# Review of a minibinder series against an Archangiaceae ester cyclase

A helical methionine stands out at this site on the ester cyclase from Archangiaceae, surrounded by side chains from both helices of a 67-residue minibinder. All structures and binding outcomes described here come from computation, not from measurement.

Target sequence: MNAQQARELYERYLTRLYVQRDVESMTDFFAPDVVAQPLPAGLPEGVPGLKLMARVWLESFSDIRFTIHSFLYDQGLVAVRLAVTGVHTGSFMGIAPTGRRVEITDHPHFRLHNGKVVEIWDQLDMMSLLQQLGAIPPAVQAA

Starting binder: SSDEEKFEKRKKFFEKELASMMAEILRLLELYANSGGADAADYYQQLNYILQLYFYTLFIYSKNFVN

That methionine is the target's M127, just past the D122–D125 stretch. The site also takes in the target's P38–P44 loop, its L52–E59 helix and a loop bearing F92 and M93. Changes are always to the binder, and each step is compared with the baseline, meaning the best design so far.

Step 1. Y32L and Y54V replace tyrosines that rest on the target's M127, from helix 1, and M93, from helix 2. Taken together, they appear to strongly disfavor predicted binding, and neither is kept. The model cannot place this variant reliably. Aromatic rings pair well with methionine, so the smaller side chains may cover those residues poorly, but neither change can be singled out.

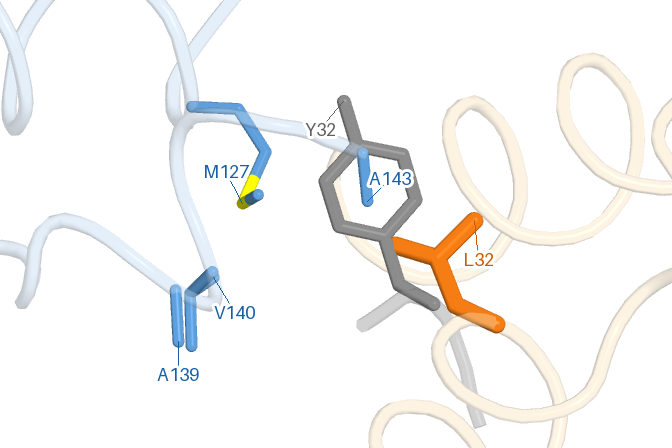
Y32L is shown with the old side chain in gray, the new one in orange, and target residues M127, A139, V140 and A143 in blue. Only one of the repeated predictions is pictured each time, with dashes for its possible hydrogen bonds; some don't hold up in repeat predictions, and the text doesn't count them.

Step 2. N48V is paired with Y54W. The binder's N48 hydrogen-bonds to the target's D125 and the backbone of M126 and M127, while Y54 lies on target M93. If the binder acquires both changes, the complex is expected to be far less stable, so the baseline stands. No dependable binding geometry emerges. Valine's side chain cannot form those hydrogen bonds, a plausible cause, though the bulky tryptophan may also interfere.

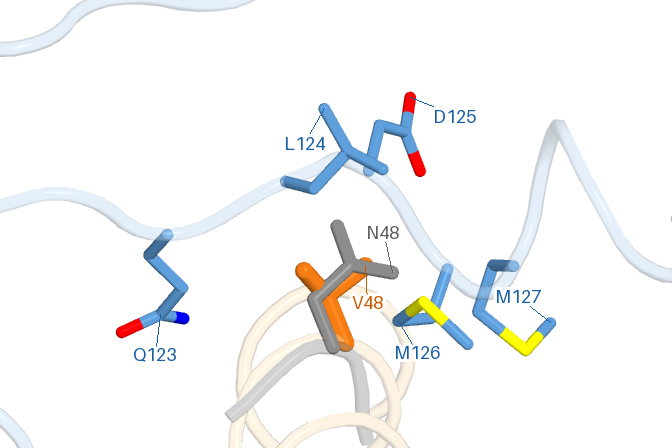
N48V is shown beside the target stretch from Q123 to M127.

Step 3. E17I changes a helix 1 glutamate that only grazes target A41, and Y49F removes the hydroxyl from a ring lying against target P38 and Q123. Predicted binding trails the baseline's by a wide margin, and the pair is dropped. F49 keeps both partners, I17 has no lasting contact, and the binder's F13 loses A41. These small shifts do not explain so large a decline.

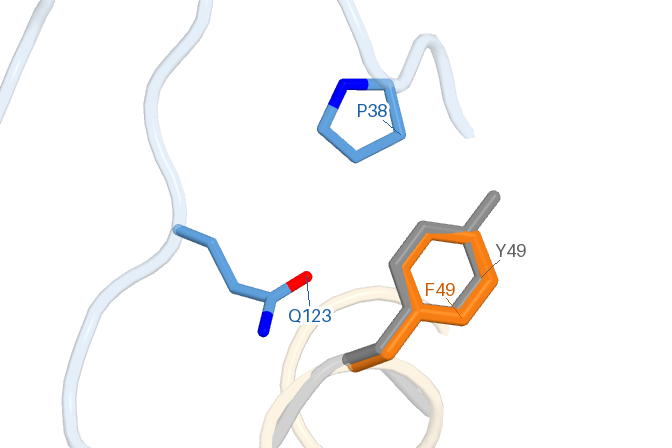
Y49F is shown with target residues P38 and Q123.

Step 4. L51V shortens a helix 2 leucine nestled among the target's M126, M127 and L130. The binder's modelled grip is greatly loosened, and leucine stays. V51 reaches only M126, and the binder's L29 and Y32 both lose M127. The short, branched side chain probably cannot span this hydrophobic patch, which unsettles the packing around it.

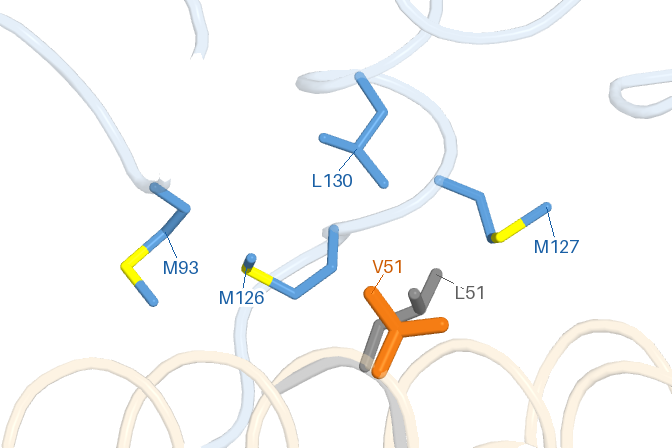
L51V is shown among target residues M93, M126, M127 and L130.

Step 5. L51R changes the same leucine, while I60F replaces an isoleucine touching the target's L43 and L52. What follows for predicted binding is little net effect, and the baseline is unchanged. R51 contacts target M127 and L130 but not M126, and F60 adds target P44. Arginine's long stem may supply reach that valine lacks, or a gain at one position may hide a loss at the other.

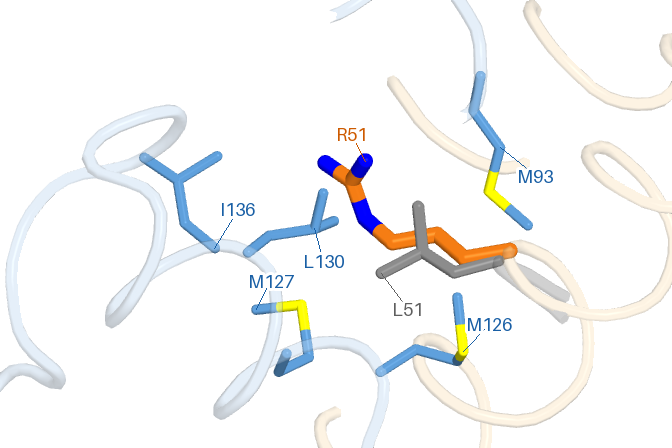
L51R is shown with target residues M93, M126, M127, L130 and I136.

Step 6. F14Y adds a hydroxyl to a helix 1 ring that lies over the target's G42. On its own, it appears to disfavor binding in the model and is not retained. Y14 still covers G42, so the contacts offer no explanation. One possibility is that the hydroxyl is partly shielded from water without gaining a partner.

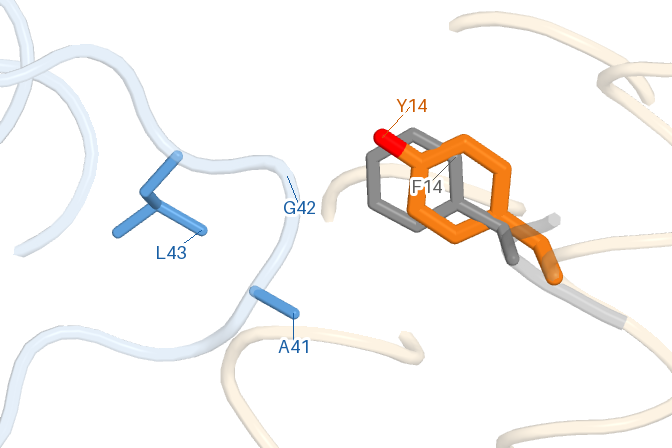
F14Y is shown next to target residues A41, G42 and L43.

Step 7. F13I replaces the neighboring ring, which sits against the target's A41 and G42. With this change the complex is predicted to be less stable, and the baseline holds. I13 makes no persistent contact, the binder's F14 loses G42, and its N48 and Q52 stop packing against target Q123. A broad, flat ring probably suits these small loop residues better than a branched chain does.

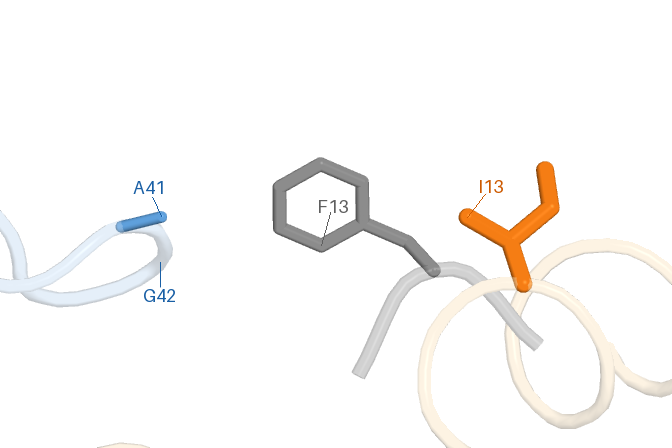
F13I is shown facing target residues A41 and G42.

Step 8. Y49R and Y56I remove two helix 2 tyrosines. Y49 touches target P38 and Q123, while Y56 sits among target P40, M53, V56 and W57 and hydrogen-bonds to W57. Computed binding falls behind the baseline's, so both tyrosines remain. R49 only brushes Q123, and I56 keeps P40 and M53 and adds target L43 but loses V56 and W57. The shorter reach at position 56 is a likely cost, though this step does not isolate it.

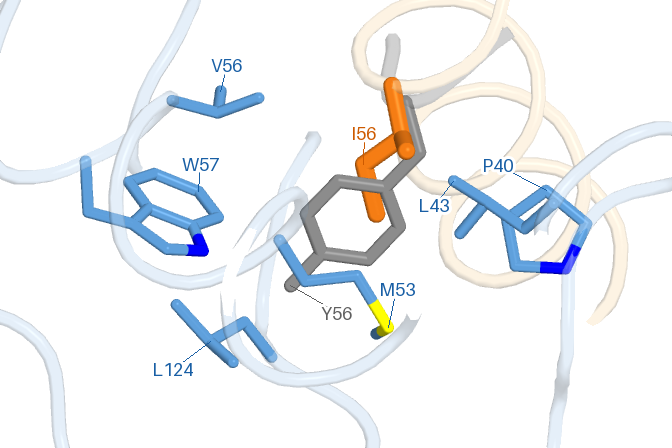
Y56I is shown with target residues P40, L43, M53, V56 and W57.

Step 9. F14R puts a flexible, charged side chain in place of the ring on target G42. The predicted grip weakens, and the change is set aside. R14 finds no stable partner, the binder's F13 loses target A41, and its N48 loses the hydrogen bond to target D125. Together with F14Y, this suggests that the position prefers a wholly nonpolar ring.

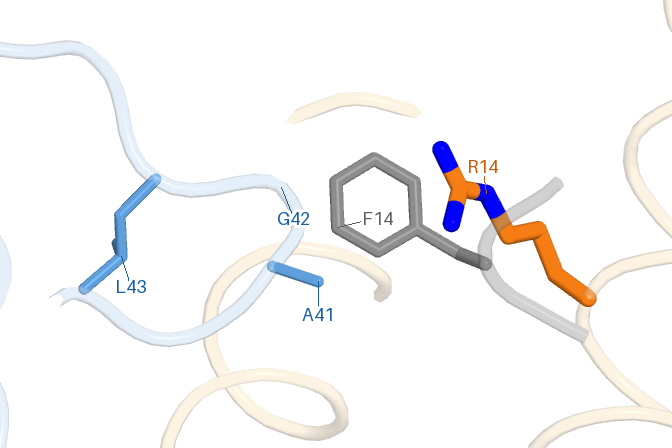
F14R is shown by the target loop residues A41, G42 and L43.

Step 10. F13W enlarges the ring on the target's A41 and G42, and I60Y replaces the isoleucine on its L43 and L52. The result is a large enhancement of predicted binding, and this variant becomes the baseline. W13 keeps both partners, Y60 adds target P44 to the old ones, and the binder's F59 gains target L52. Larger rings plausibly cover the loop more fully, but the credit belongs to the pair.

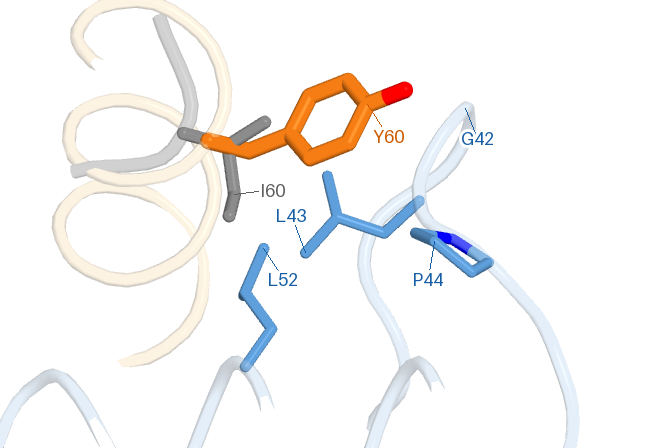
I60Y is shown with target residues G42, L43, P44 and L52.

Step 11. Y56T shrinks the tyrosine that meets target P40, M53 and V56 and hydrogen-bonds to W57. Taken alone, it appears to disfavor computed binding, and tyrosine stays. T56 touches only the target's P40 and L43. Threonine, like isoleucine in step 8, seems too short to bridge from the loop to W57, even though it carries a hydroxyl.

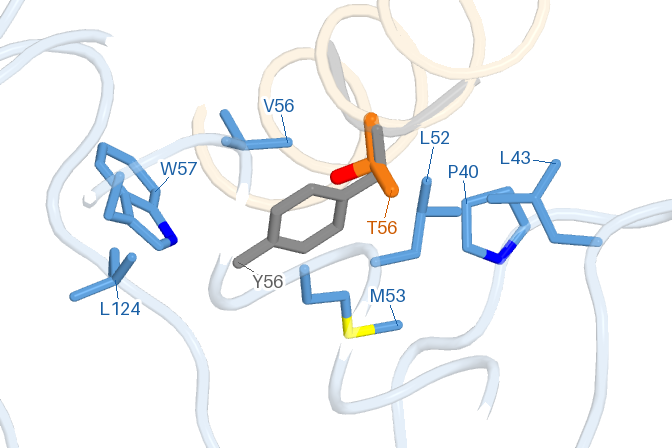
Y56T is shown among target residues P40, L43, M53, V56 and W57.

Step 12. Y44S comes with F55L. Y44 lies against target D125 and M127 and hydrogen-bonds to D125 and the S128 backbone, while F55 in this baseline touches target M93 and M126. With both changes, the complex is expected to be about as stable as before, and neither is adopted. S44 merely skims M127, whereas L55 adds target V56, W57 and F92. Wider packing by leucine may offset the lost bonds, or those bonds may contribute little.

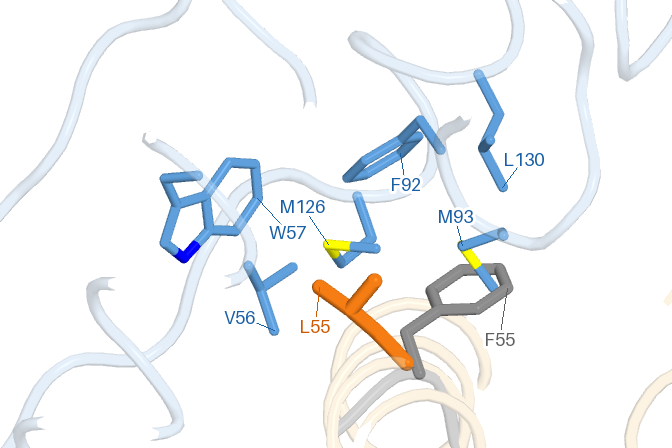
F55L is shown with target residues V56, W57, F92, M93 and M126.

Step 13. F59D puts an acid in place of a ring lying along the target's L52, R55, V56 and E59. Predicted binding resembles that of the baseline, which is retained. D59 keeps only V56 and sits near the like charge of E59, while the binder's L58 regains target M93, a contact lost in step 10. The contacts do not account for this tolerance.

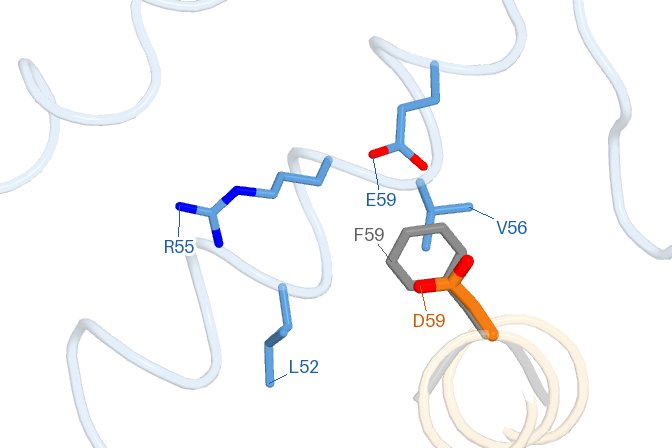
F59D is shown against target residues L52, R55, V56 and E59.

Step 14. Y49R, at the ring on target P38 and Q123, is now joined by Q52M. The binder's Q52 hydrogen-bonds to target Q123 and the backbone of D122 and L124. The modelled grip stays much as it was, and the baseline carries on. R49 makes only glancing contact, while M52 lies against target P38, Q123, L124 and M126. Nonpolar packing may make up for the missing hydrogen bonds.

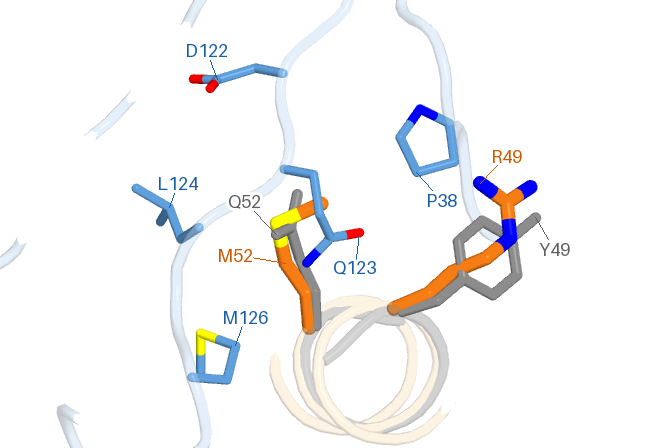
Q52M and Y49R are shown with target residues P38, D122, Q123, L124 and M126.

Step 15. Y49Q alone replaces the tyrosine on target P38 and Q123. What follows is essentially no effect on predicted binding, and the change is not carried forward. Q49 loses P38 and scarcely reaches Q123, so the ring seems dispensable in this baseline. That points toward E17I in step 3 and Y56I in step 8 as the costly changes, although those steps involve other substitutions and an earlier baseline.

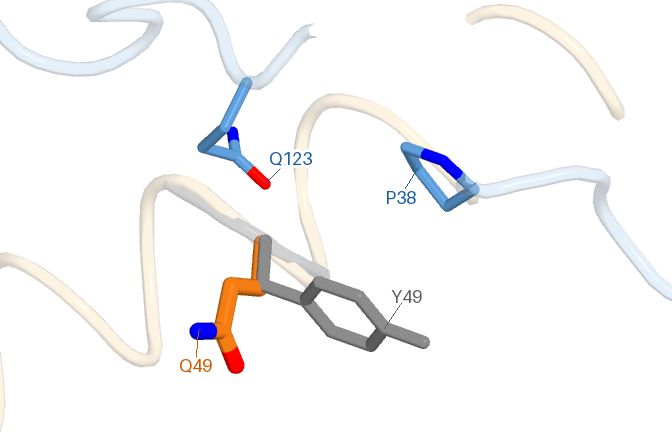
Y49Q is shown beside target residues P38 and Q123.

Step 16. L53I alters a leucine on the target's P38 and P40, and K63T replaces a lysine that forms a salt bridge with target E59. Together they appear binding-neutral in the model, leaving the baseline in place. I53 keeps both prolines, and T63 has no regular contact. The salt bridge probably adds little, as is common where water competes for the charges.

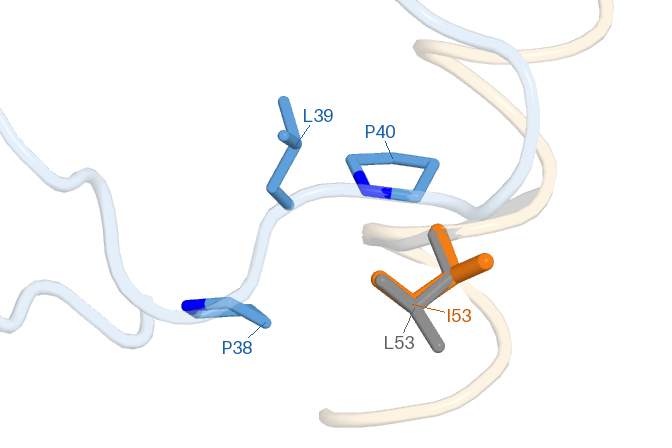
L53I is shown with target residues P38, L39 and P40.

Step 17. N48Y enlarges the asparagine bonded to the backbone of target M126 and M127, while Y60S removes the ring on target L43, P44 and L52. With this pair the complex is predicted to be far less stable, and both are discarded. The variant's placement is too uncertain to read contacts from. Tyrosine may not fit against the backbone, and serine may leave the loop uncovered, so either could be responsible.

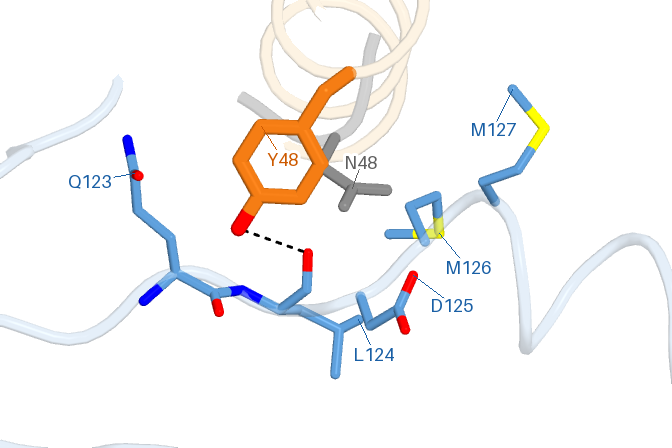
N48Y is shown along target residues Q123 to M127.

Step 18. F55A cuts the ring touching target M93 and M126 down to a methyl group. Predicted binding surpasses that of the baseline, and the change is kept. A55 contacts target F92 and M93. Elsewhere the binder's L58 gains M93 and its F14 gains target L43, though its N48 no longer packs against target M127. Alanine favors helices and may let this one settle closer. Leucine brings no net gain in step 12, but it is larger and comes with Y44S.

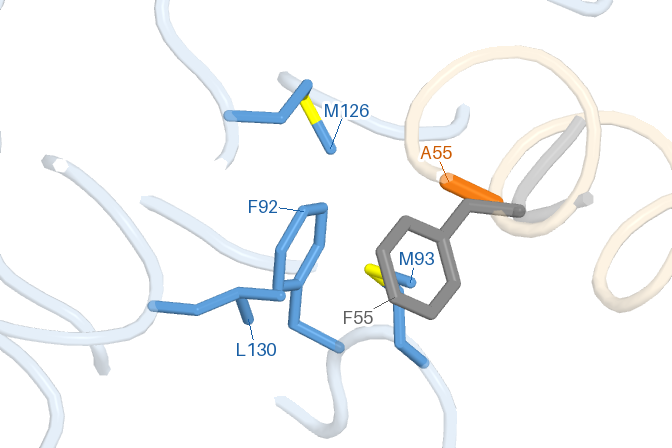
F55A is shown with target residues F92, M93, M126 and L130.

The best design of the series carries F13W, F55A and I60Y. Its predicted binding is far better than that of the starting binder, and its interface is modelled with confidence.

Final binder: SSDEEKFEKRKKWFEKELASMMAEILRLLELYANSGGADAADYYQQLNYILQLYAYTLFYYSKNFVN

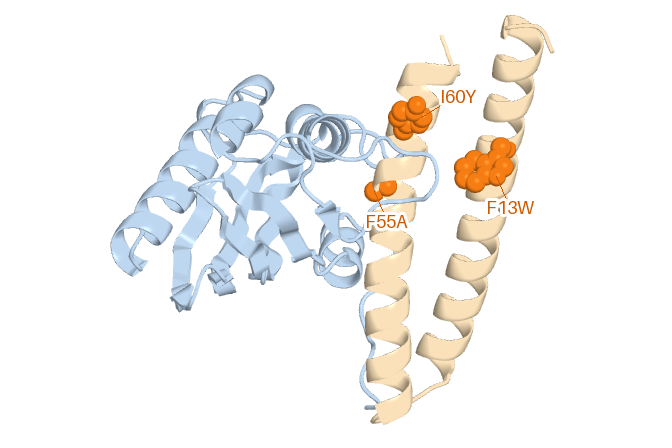
The final complex is shown with the target in pale blue, the binder in pale orange and the side chains that differ from the start as orange spheres.

Around the target's P38–P44 loop, the predictions favor aromatic binder residues: W13 and Y60, supported as a pair, phenylalanine at 14, and Y56 reaching across to target W57. Near target M126 and M127, they favor a side chain with leucine's reach at 51 and probably the small, hydrogen-bonding amide of N48. Beside target F92 and M93, alanine is preferred to phenylalanine at 55. The binder's E17, Y32 and Y54 are prudent to keep, although, as with N48, the evidence comes only from paired changes.

Binder positions 49 and 59 look tolerant, as do 44, 52, 53 and 63 in the combinations tried. The predictions argue against losing the ring at 13, adding polarity at 14, and shortening the side chain at 51 or 56.